User: The target is the globin domain-containing protein from Seminavis robusta.

Target sequence: MDALAFFDGECYFGIVSEVSESWDRVKMIESYDEMFGATLFKCMYDIAPDAWTPFAFTADDVEQKNEKFMVFAKRFVRMLDLAVHMLGPDMDIVAEEMMDLGPAHARYGVTARHFELMGQALGHTLEKVLSSRDCTPSTKHSWEKIFSFMSAYMLEGAKSV

Starting binder sequence: MSKYERLVVRLFIRLGLRYLQRRLENGEDTEEVRKEIKLYEELVKEDEEIDEYEEEYEEVMSQ

Co-folded model of the target and the binder:
């Protein structure tokens, strides 16, 4: 699957631009990695509390921001930052690595629904940390498309096992 | 480390390596970048060994 073909060609640059610009706004916030990570995981657990049981963290760990959880949450945000940085000229690399990890995702019970839920939670997080001017419905849609893109390649990789 | 934590770490080290290699290709050829590449190559190699071990275990258990 060609990464550009997934987006039907028309919206790709617009999607990447909205994701990159909104993310740049988030990164201007002091301690953005801690703040965004804690908020994102809270939203994930609020939306679908039973979807994340393979994590070692309970909803209470997330709510209380315990030290072990916060170390992981910051790492997750740094991974997201790297992925966003690569979306432009390196989209095919992101797709390739998602495909290569498809079998591991399948072995651990990760489904397309998990990526869908995470995209929704990320949209809620953006609404909480950015002004409504900087986070529009189009912004949230663009982030959801990025997670759908990663999900599609992860699932394709899982089929080849 | 939990299942989902392992997936996040694995994706991060793989993307990190590919990003560093791209920087090298784009002219950022410094000792620091090359040192980081070597570190990430070791991490990816270790991850691939663990992944292969897990696949073999699951294959045996599914028979």
């Amino acid at each position: 699957m060609d990464a550009l073909a997934f987006f039907d060609g028309e919206c790709y640059f617009g999607i990447v631009s909205e994701v990159s610009e909104s993310w740049d706004r988030v990164k201007m916030i002091e301690s953005y990695d801690e703040m965004f990570g804690a908020t994102l995981f809270k939203c994930m657990y609020d939306i679908a509390p039973d979807a994340w049981t393979p994590f070692a963290f309970t909803a209470d760990d997330v709510e209380q921001k315990n030290e072990k959880f916060m170390v992981f949450a910051k790492r997750f945000v740094r991974m997201l930052d790297l992925a966003v940085h690569m979306l432009g000229p390196d989209m095919d690399i992101v797709a390739e690595e998602m495909m290569d990890l498809g079998p591991a995702h399948a072995r651990y019970g990760v489904t397309a629904r998990h990526f869908e839920l995470m995209g929704q939670a990320l949209g809620h997080t953006l609404e909480k940390v950015l002004s409504s001017r900087d986070c529009t419905p189009s912004t949230k849609h663009s982030w959801e498309k990025i997670f759908s893109f990663m999900s599609a390649y992860m699932l394709e990789g899982a089929k080849s096992v | 480390m939990s299942k989902y934590e392992r997936l996040v770490v694995r994706l991060f080290i793989r993307l990190g390596l590919r990003y560093l290699q791209r920087r090298l290709e784009n002219g950022e050829d410094t000792e620091e970048v090359r040192k980081e590449i070597k570190l990430y190559e070791e991490l990816v190699k270790e991850d691939e060994e663990i992944d292969e071990y897990e696949e073999e275990y699951e294959e045996v258990m599914s028979q």

Model: All structures and binding effects discussed here are inferred by computation, not observed in experiments.

User: True or false: R6K, D51Q and E52D together would boost the starting binder's affinity for the target.

Model: False; predicted affinity stays level. In the binder's first helix, Lys6 only grazes the target's Tyr108, as Arg6 does. In a binder loop, Gln51 gives up the salt bridge from Asp51 to the target's Arg107, while position 52 has no lasting contact either way. That bridge seems dispensable, and the starting design remains the reference.

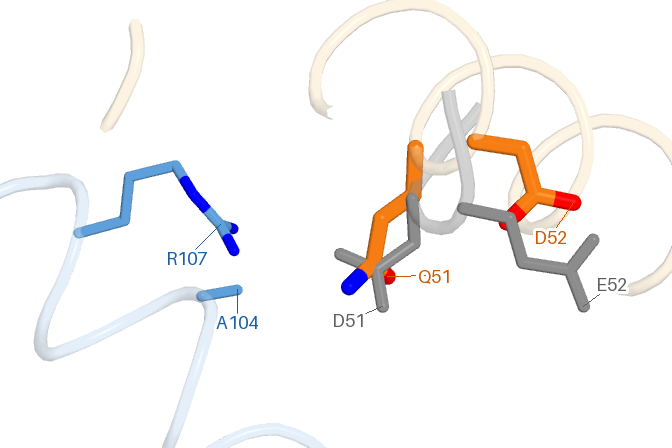
D51Q and E52D near the target's Ala104 and Arg107, with old side chains gray, new ones orange and target residues blue. Here and below, any dashes link polar atoms that lie close in one sampled model; the text counts only contacts that most of the models share.

User: Predict the consequence of Y4A, F12Y and G16L for target engagement.

Model: Probably stronger engagement. All three lie in the first helix. Ala4 keeps contact with the target's Pro54 and Phe55 but loses Tyr4's reach to Trp52, Val110 and His114, including a hydrogen bond to the last. Tyr12 meets the target's Arg78, Met79 and Leu82, just as Phe12 does. Leu16 rests against that same Leu82, which glycine hardly reaches.

Leucine adds nonpolar surface and suits a helix better than glycine, which may help, though no mutation can be credited alone. This design becomes the reference.

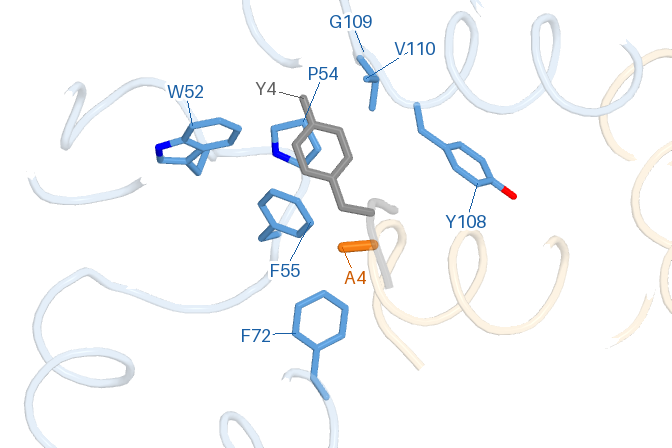
Y4A with the target's Trp52, Pro54, Phe55 and neighboring residues.

User: What is your verdict on Y12K, L15F and E54Q: a help, a hindrance, or neither?

Model: A large predicted hindrance, with no reliable placement of the binder. In the reference, Tyr12 lies against the target's Arg78, Met79 and Leu82, and Leu15 against its Leu82, Met86, Val94 and Glu97. Glu54, in the third helix, bonds with the target's Arg107 and Tyr108. Lysine might be repelled by Arg78, phenylalanine might crowd its site, and glutamine cannot form a salt bridge. The reference stands.

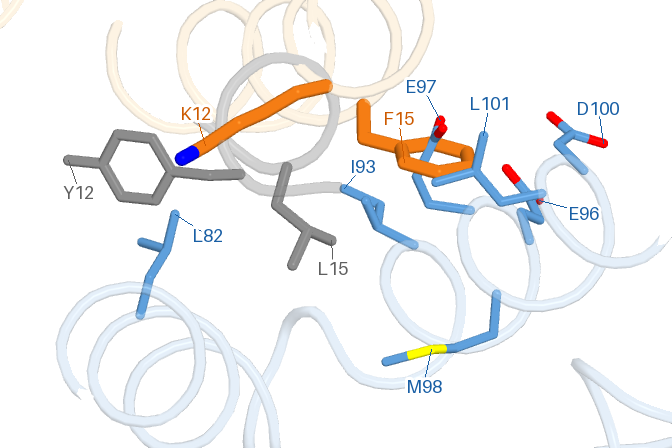
L15F and Y12K laid onto the earlier design's pose, near the target's Leu82, Glu97 and Met98.

User: Could Y19I cost the binder some of its grip?

Model: Yes, the modelled grip loosens, and the binding position becomes uncertain. The binder's Tyr19, further along the first helix, covers the target's Leu82 and Met86. Isoleucine is also hydrophobic, but its shorter, branched side chain probably cannot span that surface as the ring does. Tyrosine stays.

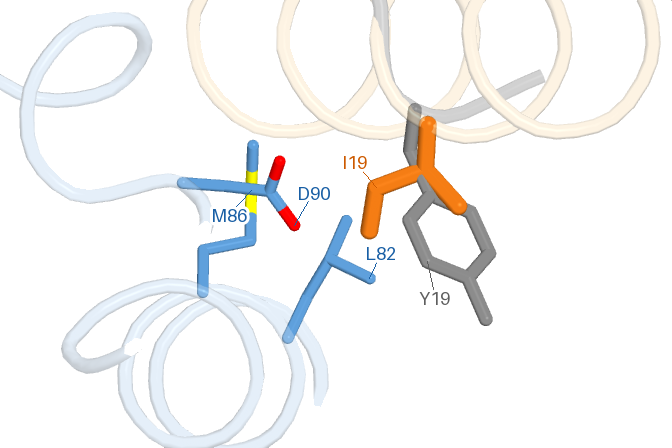
Y19I beside the target's Leu82, Met86 and Asp90.

User: Does R6K alone reduce binding?

Model: No, predicted binding holds. In this reference, the binder's Arg6 hydrogen-bonds to the target's Tyr108, which lysine only brushes. Meanwhile, the binder's Tyr19 picks up a hydrogen bond to the target's His85. The bond from position 6 looks either minor or offset, and the reference is unchanged.

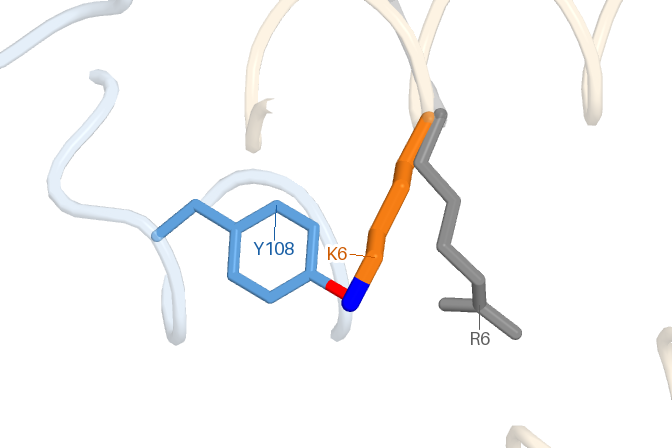
R6K next to the target's Tyr108.

User: True or false: S2N would raise affinity.

Model: True, computed affinity goes up. In the loop before the first helix, the binder's Ser2 just skims the target's Ala56, whereas Asn2 settles against both Ala56 and Phe57. The somewhat longer polar side chain probably seats this end of the binder better, even though its Arg14 loses a salt bridge to the target's Asp100. This is the new reference.

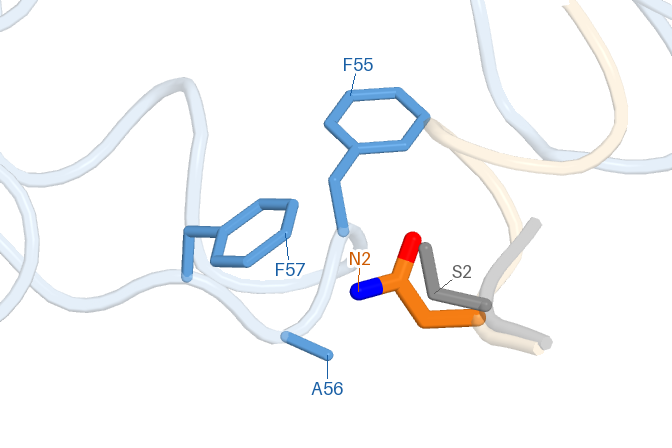
S2N beside the target's Phe55, Ala56 and Phe57.

User: With Asn2 in place, what would R6K do to engagement?

Model: Probably nothing. Here the binder's Arg6 both leans on the target's Tyr108 and hydrogen-bonds to it, and lysine keeps only a faint contact. Either long, positive side chain appears acceptable, so the reference keeps Arg6.

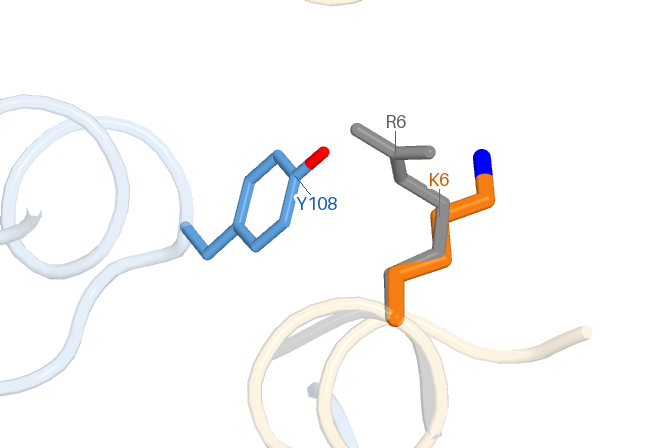
R6K and the target's Tyr108.

User: Is D51Q by itself a help, a hindrance, or neither?

Model: Neither, according to the prediction. The neutral Gln51 drops the salt bridge to the target's Arg107 and finds no other partner. Exposed salt bridges often contribute little because water competes for both charges, which may apply here. The mutation is not carried forward.

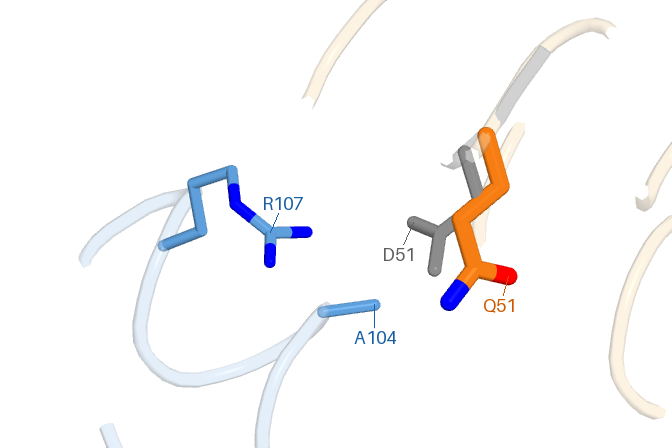
D51Q near the target's Ala104 and Arg107.

User: Could Y12L with L15F weaken the binder's grip?

Model: Yes, the grip is expected to loosen. Leu12 keeps the target's Arg78 and Met79 but trades Leu82 for Arg75. Phe15 newly reaches the target's Met79, Ala83 and Met98 and leaves Met86, while the binder's Leu11 loses its own contact with Met98.

The larger ring may displace a well-fitted neighbor, or the ring at position 12 may be missed. Both designs containing L15F fare worse, but both also replace Tyr12, so the cause stays open. The reference is retained.

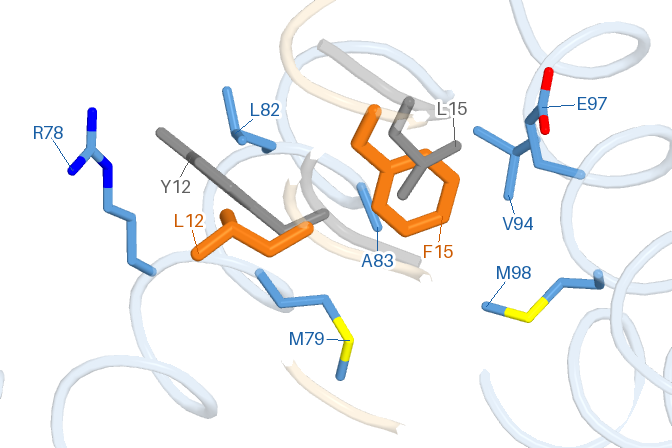
L15F and Y12L among the target's Arg78, Met79, Leu82 and Met98.

User: Does V8E reduce binding?

Model: Yes, it reduces predicted binding. The binder's Val8 sits in the first helix against the target's Phe72, Arg75 and Phe76. Glutamate keeps those neighbors and adds a salt bridge to Arg75 and a hydrogen bond to the backbone of Phe76. Still, stripping water from a charge beside two aromatic rings probably costs more than those bonds return. Valine stays.

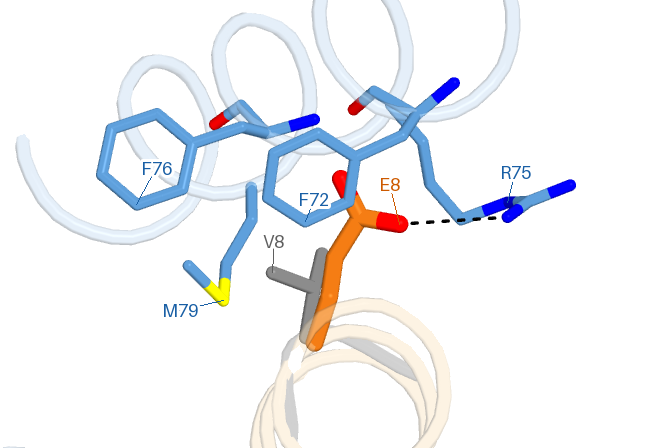
V8E against the target's Phe72, Arg75, Phe76 and Met79.

User: True or false: N2F, R6K and E36V would boost affinity.

Model: False; predicted affinity goes down. Phe2 abandons the target's Ala56 and Phe57 for Tyr108, and the binder's Lys3 moves the opposite way, from Tyr108 to Ala56. Lys6 again loses the hydrogen bond to Tyr108, and position 36, in the second helix, stays clear of the target.

Since R6K alone is neutral, the rearranged tip of the binder is a likely cause, though E36V cannot be excluded. The reference does not change.

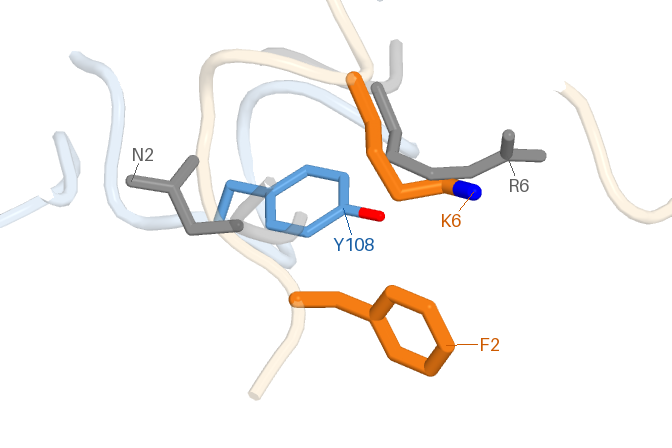
N2F and R6K near the target's Tyr108, with the old binder laid onto the new pose.

User: Predict how V8A, R18E and R22G affect engagement.

Model: Probably much weaker engagement, and no dependable bound structure emerges. In the reference, the binder's Arg18 forms salt bridges with the target's Glu96 and Glu97, and Arg22 forms one with its Asp90. Glu18 would face like charges, Gly22 would erase a bridge, and Ala8 would fill less of the space by the target's Phe72 and Phe76. Any of these could contribute, and none is kept.

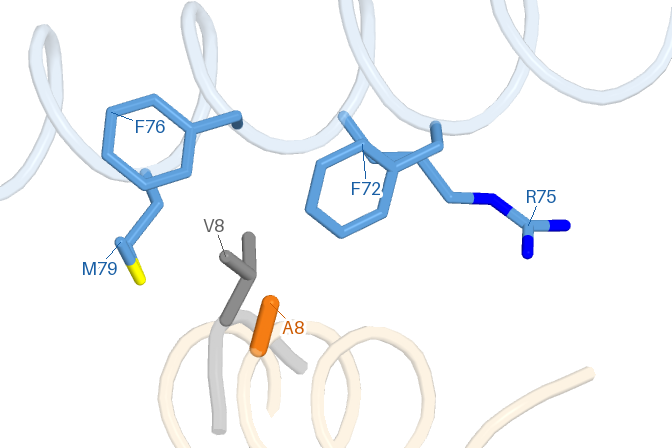
V8A with the target's Phe72, Arg75, Phe76 and Met79.

User: Could you give me your verdict on L24Q with E46D?

Model: A predicted help. Neither position 24, in the first helix, nor position 46, in a loop, holds a contact with the target before or after. Elsewhere, the binder's Lys3 gains a backbone hydrogen bond with the target's Phe55, Arg14 regains the bridge to Asp100, and Tyr40 meets Arg75, while other contacts lapse. The effect may be indirect, as the contacts give no clear explanation. This design becomes the reference.

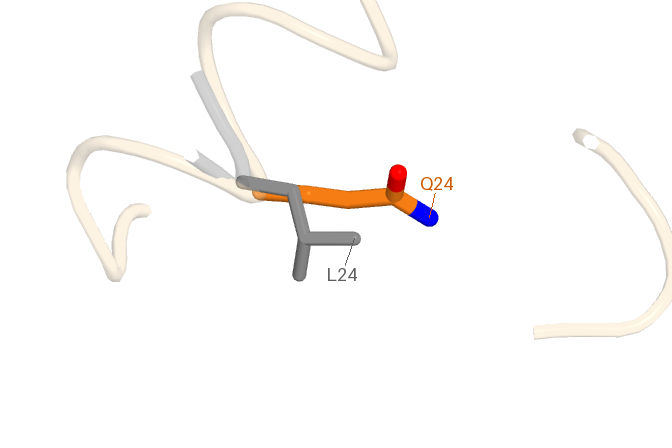
L24Q, with no target residue close enough to be drawn.

User: Could E5F and V8G cost the binder some grip?

Model: Yes, the modelled grip loosens sharply, leaving no trustworthy pose. In the reference's first helix, Glu5 lies along the target's Phe57 and Phe72, and Val8 also meets Phe72. Phenylalanine could suit those aromatic neighbors but may be too bulky, while glycine would leave a gap and destabilize the helix. Their shares cannot be separated, and the reference stands.

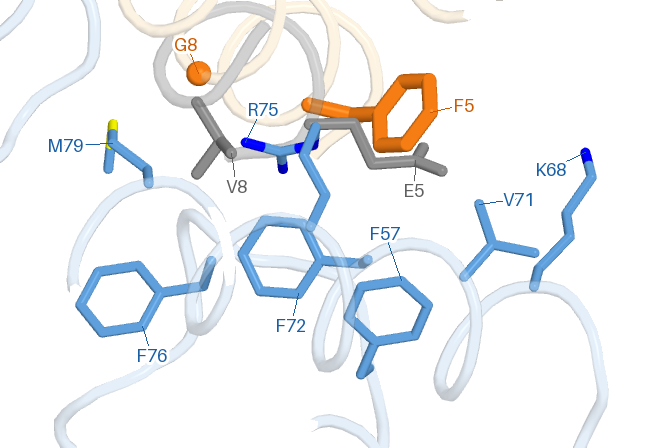
E5F and V8G near the target's Phe57, Phe72, Arg75 and Phe76.

User: Do Y12F, R18A and E36K reduce binding?

Model: Yes, greatly in the prediction, and the binder finds no convincing position. Ala18 cannot keep arginine's bridges to the target's Glu96 and Glu97, and Lys36 would bring a positive charge near its Arg78, which Glu36 lightly touches. Phe12 seems the least likely cause, since in the starting binder it has the same partners as Tyr12. All three are dropped.

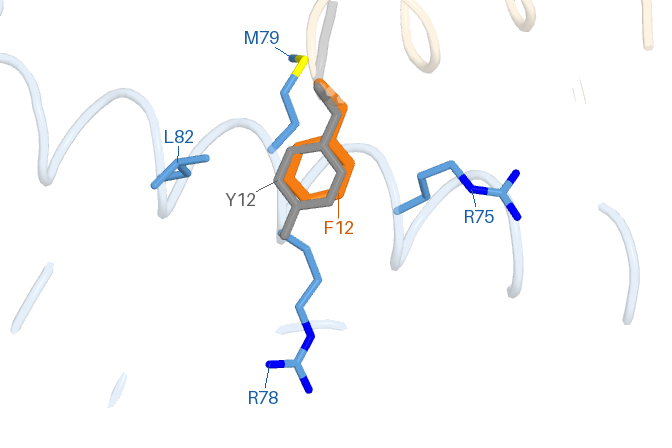
Y12F beside the target's Arg75, Arg78, Met79 and Leu82.

User: True or false: N2F, E36V and K38E would improve affinity.

Model: False; computed affinity falls steeply. Phe2 loses the target's Ala56 and Phe57 and gains no replacement, and the binder's Lys3 and Ala4 lose backbone hydrogen bonds to the target's Phe55. In the second helix, Val36 gives up the light touch on the target's Arg78, and position 38 stays out of contact.

A disturbed tip again seems plausible, but N2F and E36V appear together both times, so neither is isolated. The reference holds.

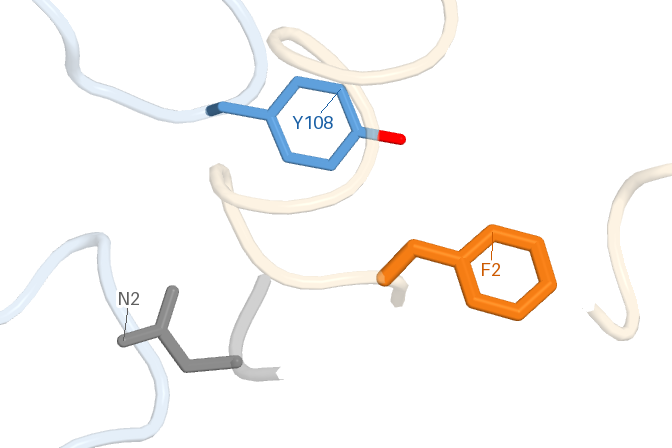
N2F near the target's Tyr108, with the old binder laid onto the new pose.

User: Predict the consequence of E52D alone.

Model: Probably stronger engagement. This binder loop residue only brushes the target's Leu101, whether glutamate or aspartate. Elsewhere, the binder's Ala4, Tyr19 and Arg22 gain contact with the target's Phe57, Met86 and Asp90, respectively, while Leu15 loses Leu82 and Lys3 loses its backbone bond to Phe55.

The local contacts do not explain the gain. The earlier combination containing E52D is neutral, so the benefit may depend on the surrounding sequence. This is now the reference.

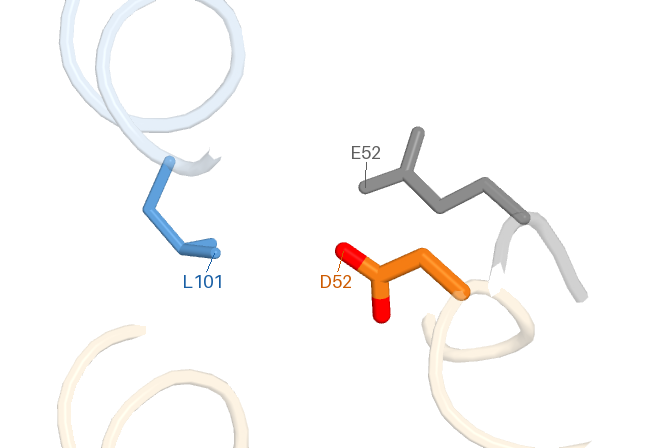
E52D near the target's Leu101.

User: Is R14L a help, a hindrance, or neither?

Model: Neither, really, as modelled. In the first helix, leucine keeps Arg14's contact with the target's Leu101 but forfeits the salt bridges to Glu97 and Asp100. The binder's Lys3 and Tyr12 gain hydrogen bonds to the target's Tyr108 backbone and Arg78, respectively. These may compensate, or covering Leu101 may matter more than the charge. The reference keeps Arg14.

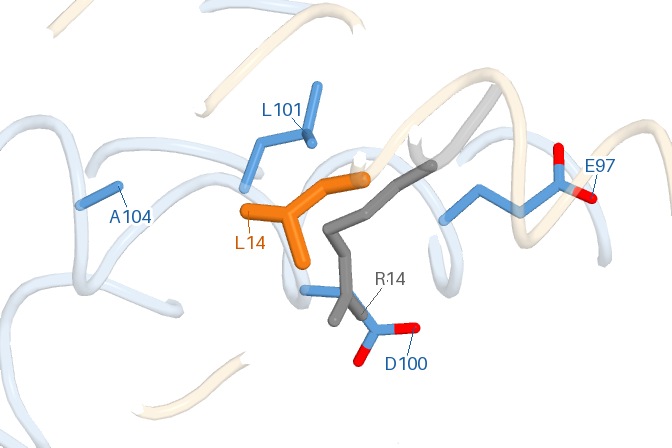
R14L with the target's Glu97, Asp100, Leu101 and Ala104.

User: Could L7D, R14L and E36R cost the binder its grip?

Model: Yes, the predicted grip is far weaker, with no credible bound arrangement. In the reference's first helix, Leu7 nestles against the target's Ala104, His105 and Tyr108, where aspartate would put a charge on a largely nonpolar surface. The binder's Glu36 now forms a salt bridge with the target's Arg78, which arginine would probably repel. R14L is tolerated alone, so suspicion falls on the other two. None is kept.

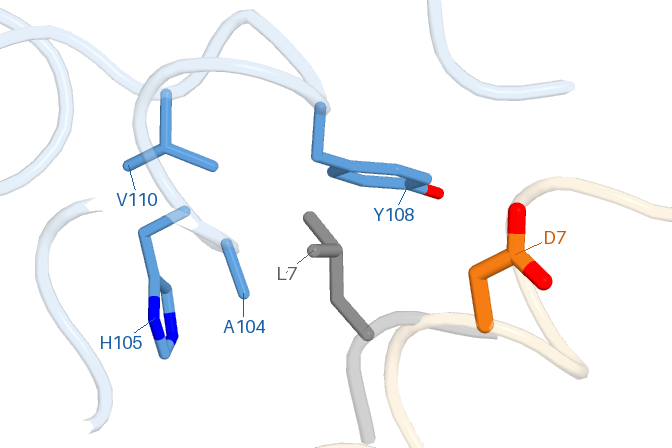
L7D beside the target's Ala104, His105, Tyr108 and Val110.

User: Which design is best overall?

Model: The one carrying S2N, Y4A, F12Y, G16L, L24Q, E46D and E52D. It is predicted to bind far better than the starting binder, with a confidently modelled interface.

Final sequence: MNKAERLVVRLYIRLLLRYLQRRQENGEDTEEVRKEIKLYEELVKDDEEIDDYEEEYEEVMSQ

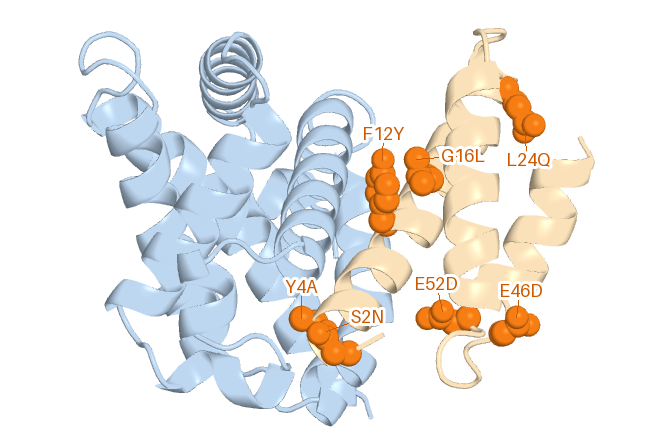
The final complex, with the target pale blue, the binder pale orange and side chains that differ from the start as orange spheres.

User: What does this target want from a binder?

Model: The predictions favor one helix carrying most of the interface on a largely nonpolar face. The binder's Leu7 meets the target's Ala104, His105 and Tyr108, Val8 meets Phe72 and Phe76, and Leu11 meets Met79, Met98 and Leu101. Further along, Tyr12, Leu16 and Tyr19 gather around the target's Leu82. Single mutations support valine over glutamate at binder position 8 and tyrosine over isoleucine at 19. The support for Ala4, Leu7, Tyr12, Leu15 and Leu16 comes only from combinations, and Leu11 is untested.

At the edges, the predictions favor asparagine at binder position 2 against the target's Ala56 and Phe57, and arginines at 18 and 22 facing its Glu96, Glu97 and Asp90, though neither arginine is changed alone. Binder positions 6, 14 and 51 tolerate losing their polar bonds, while Gln24, Asp46 and Asp52 accompany gains that seem indirect.

They disfavor charge in the nonpolar face, even when it makes a salt bridge, and loss of the ring at binder position 19. Less certainly, they argue against shrinking position 8, phenylalanine at 2 or 15, removing the positive charge at 18, and positive residues facing the target's Arg78.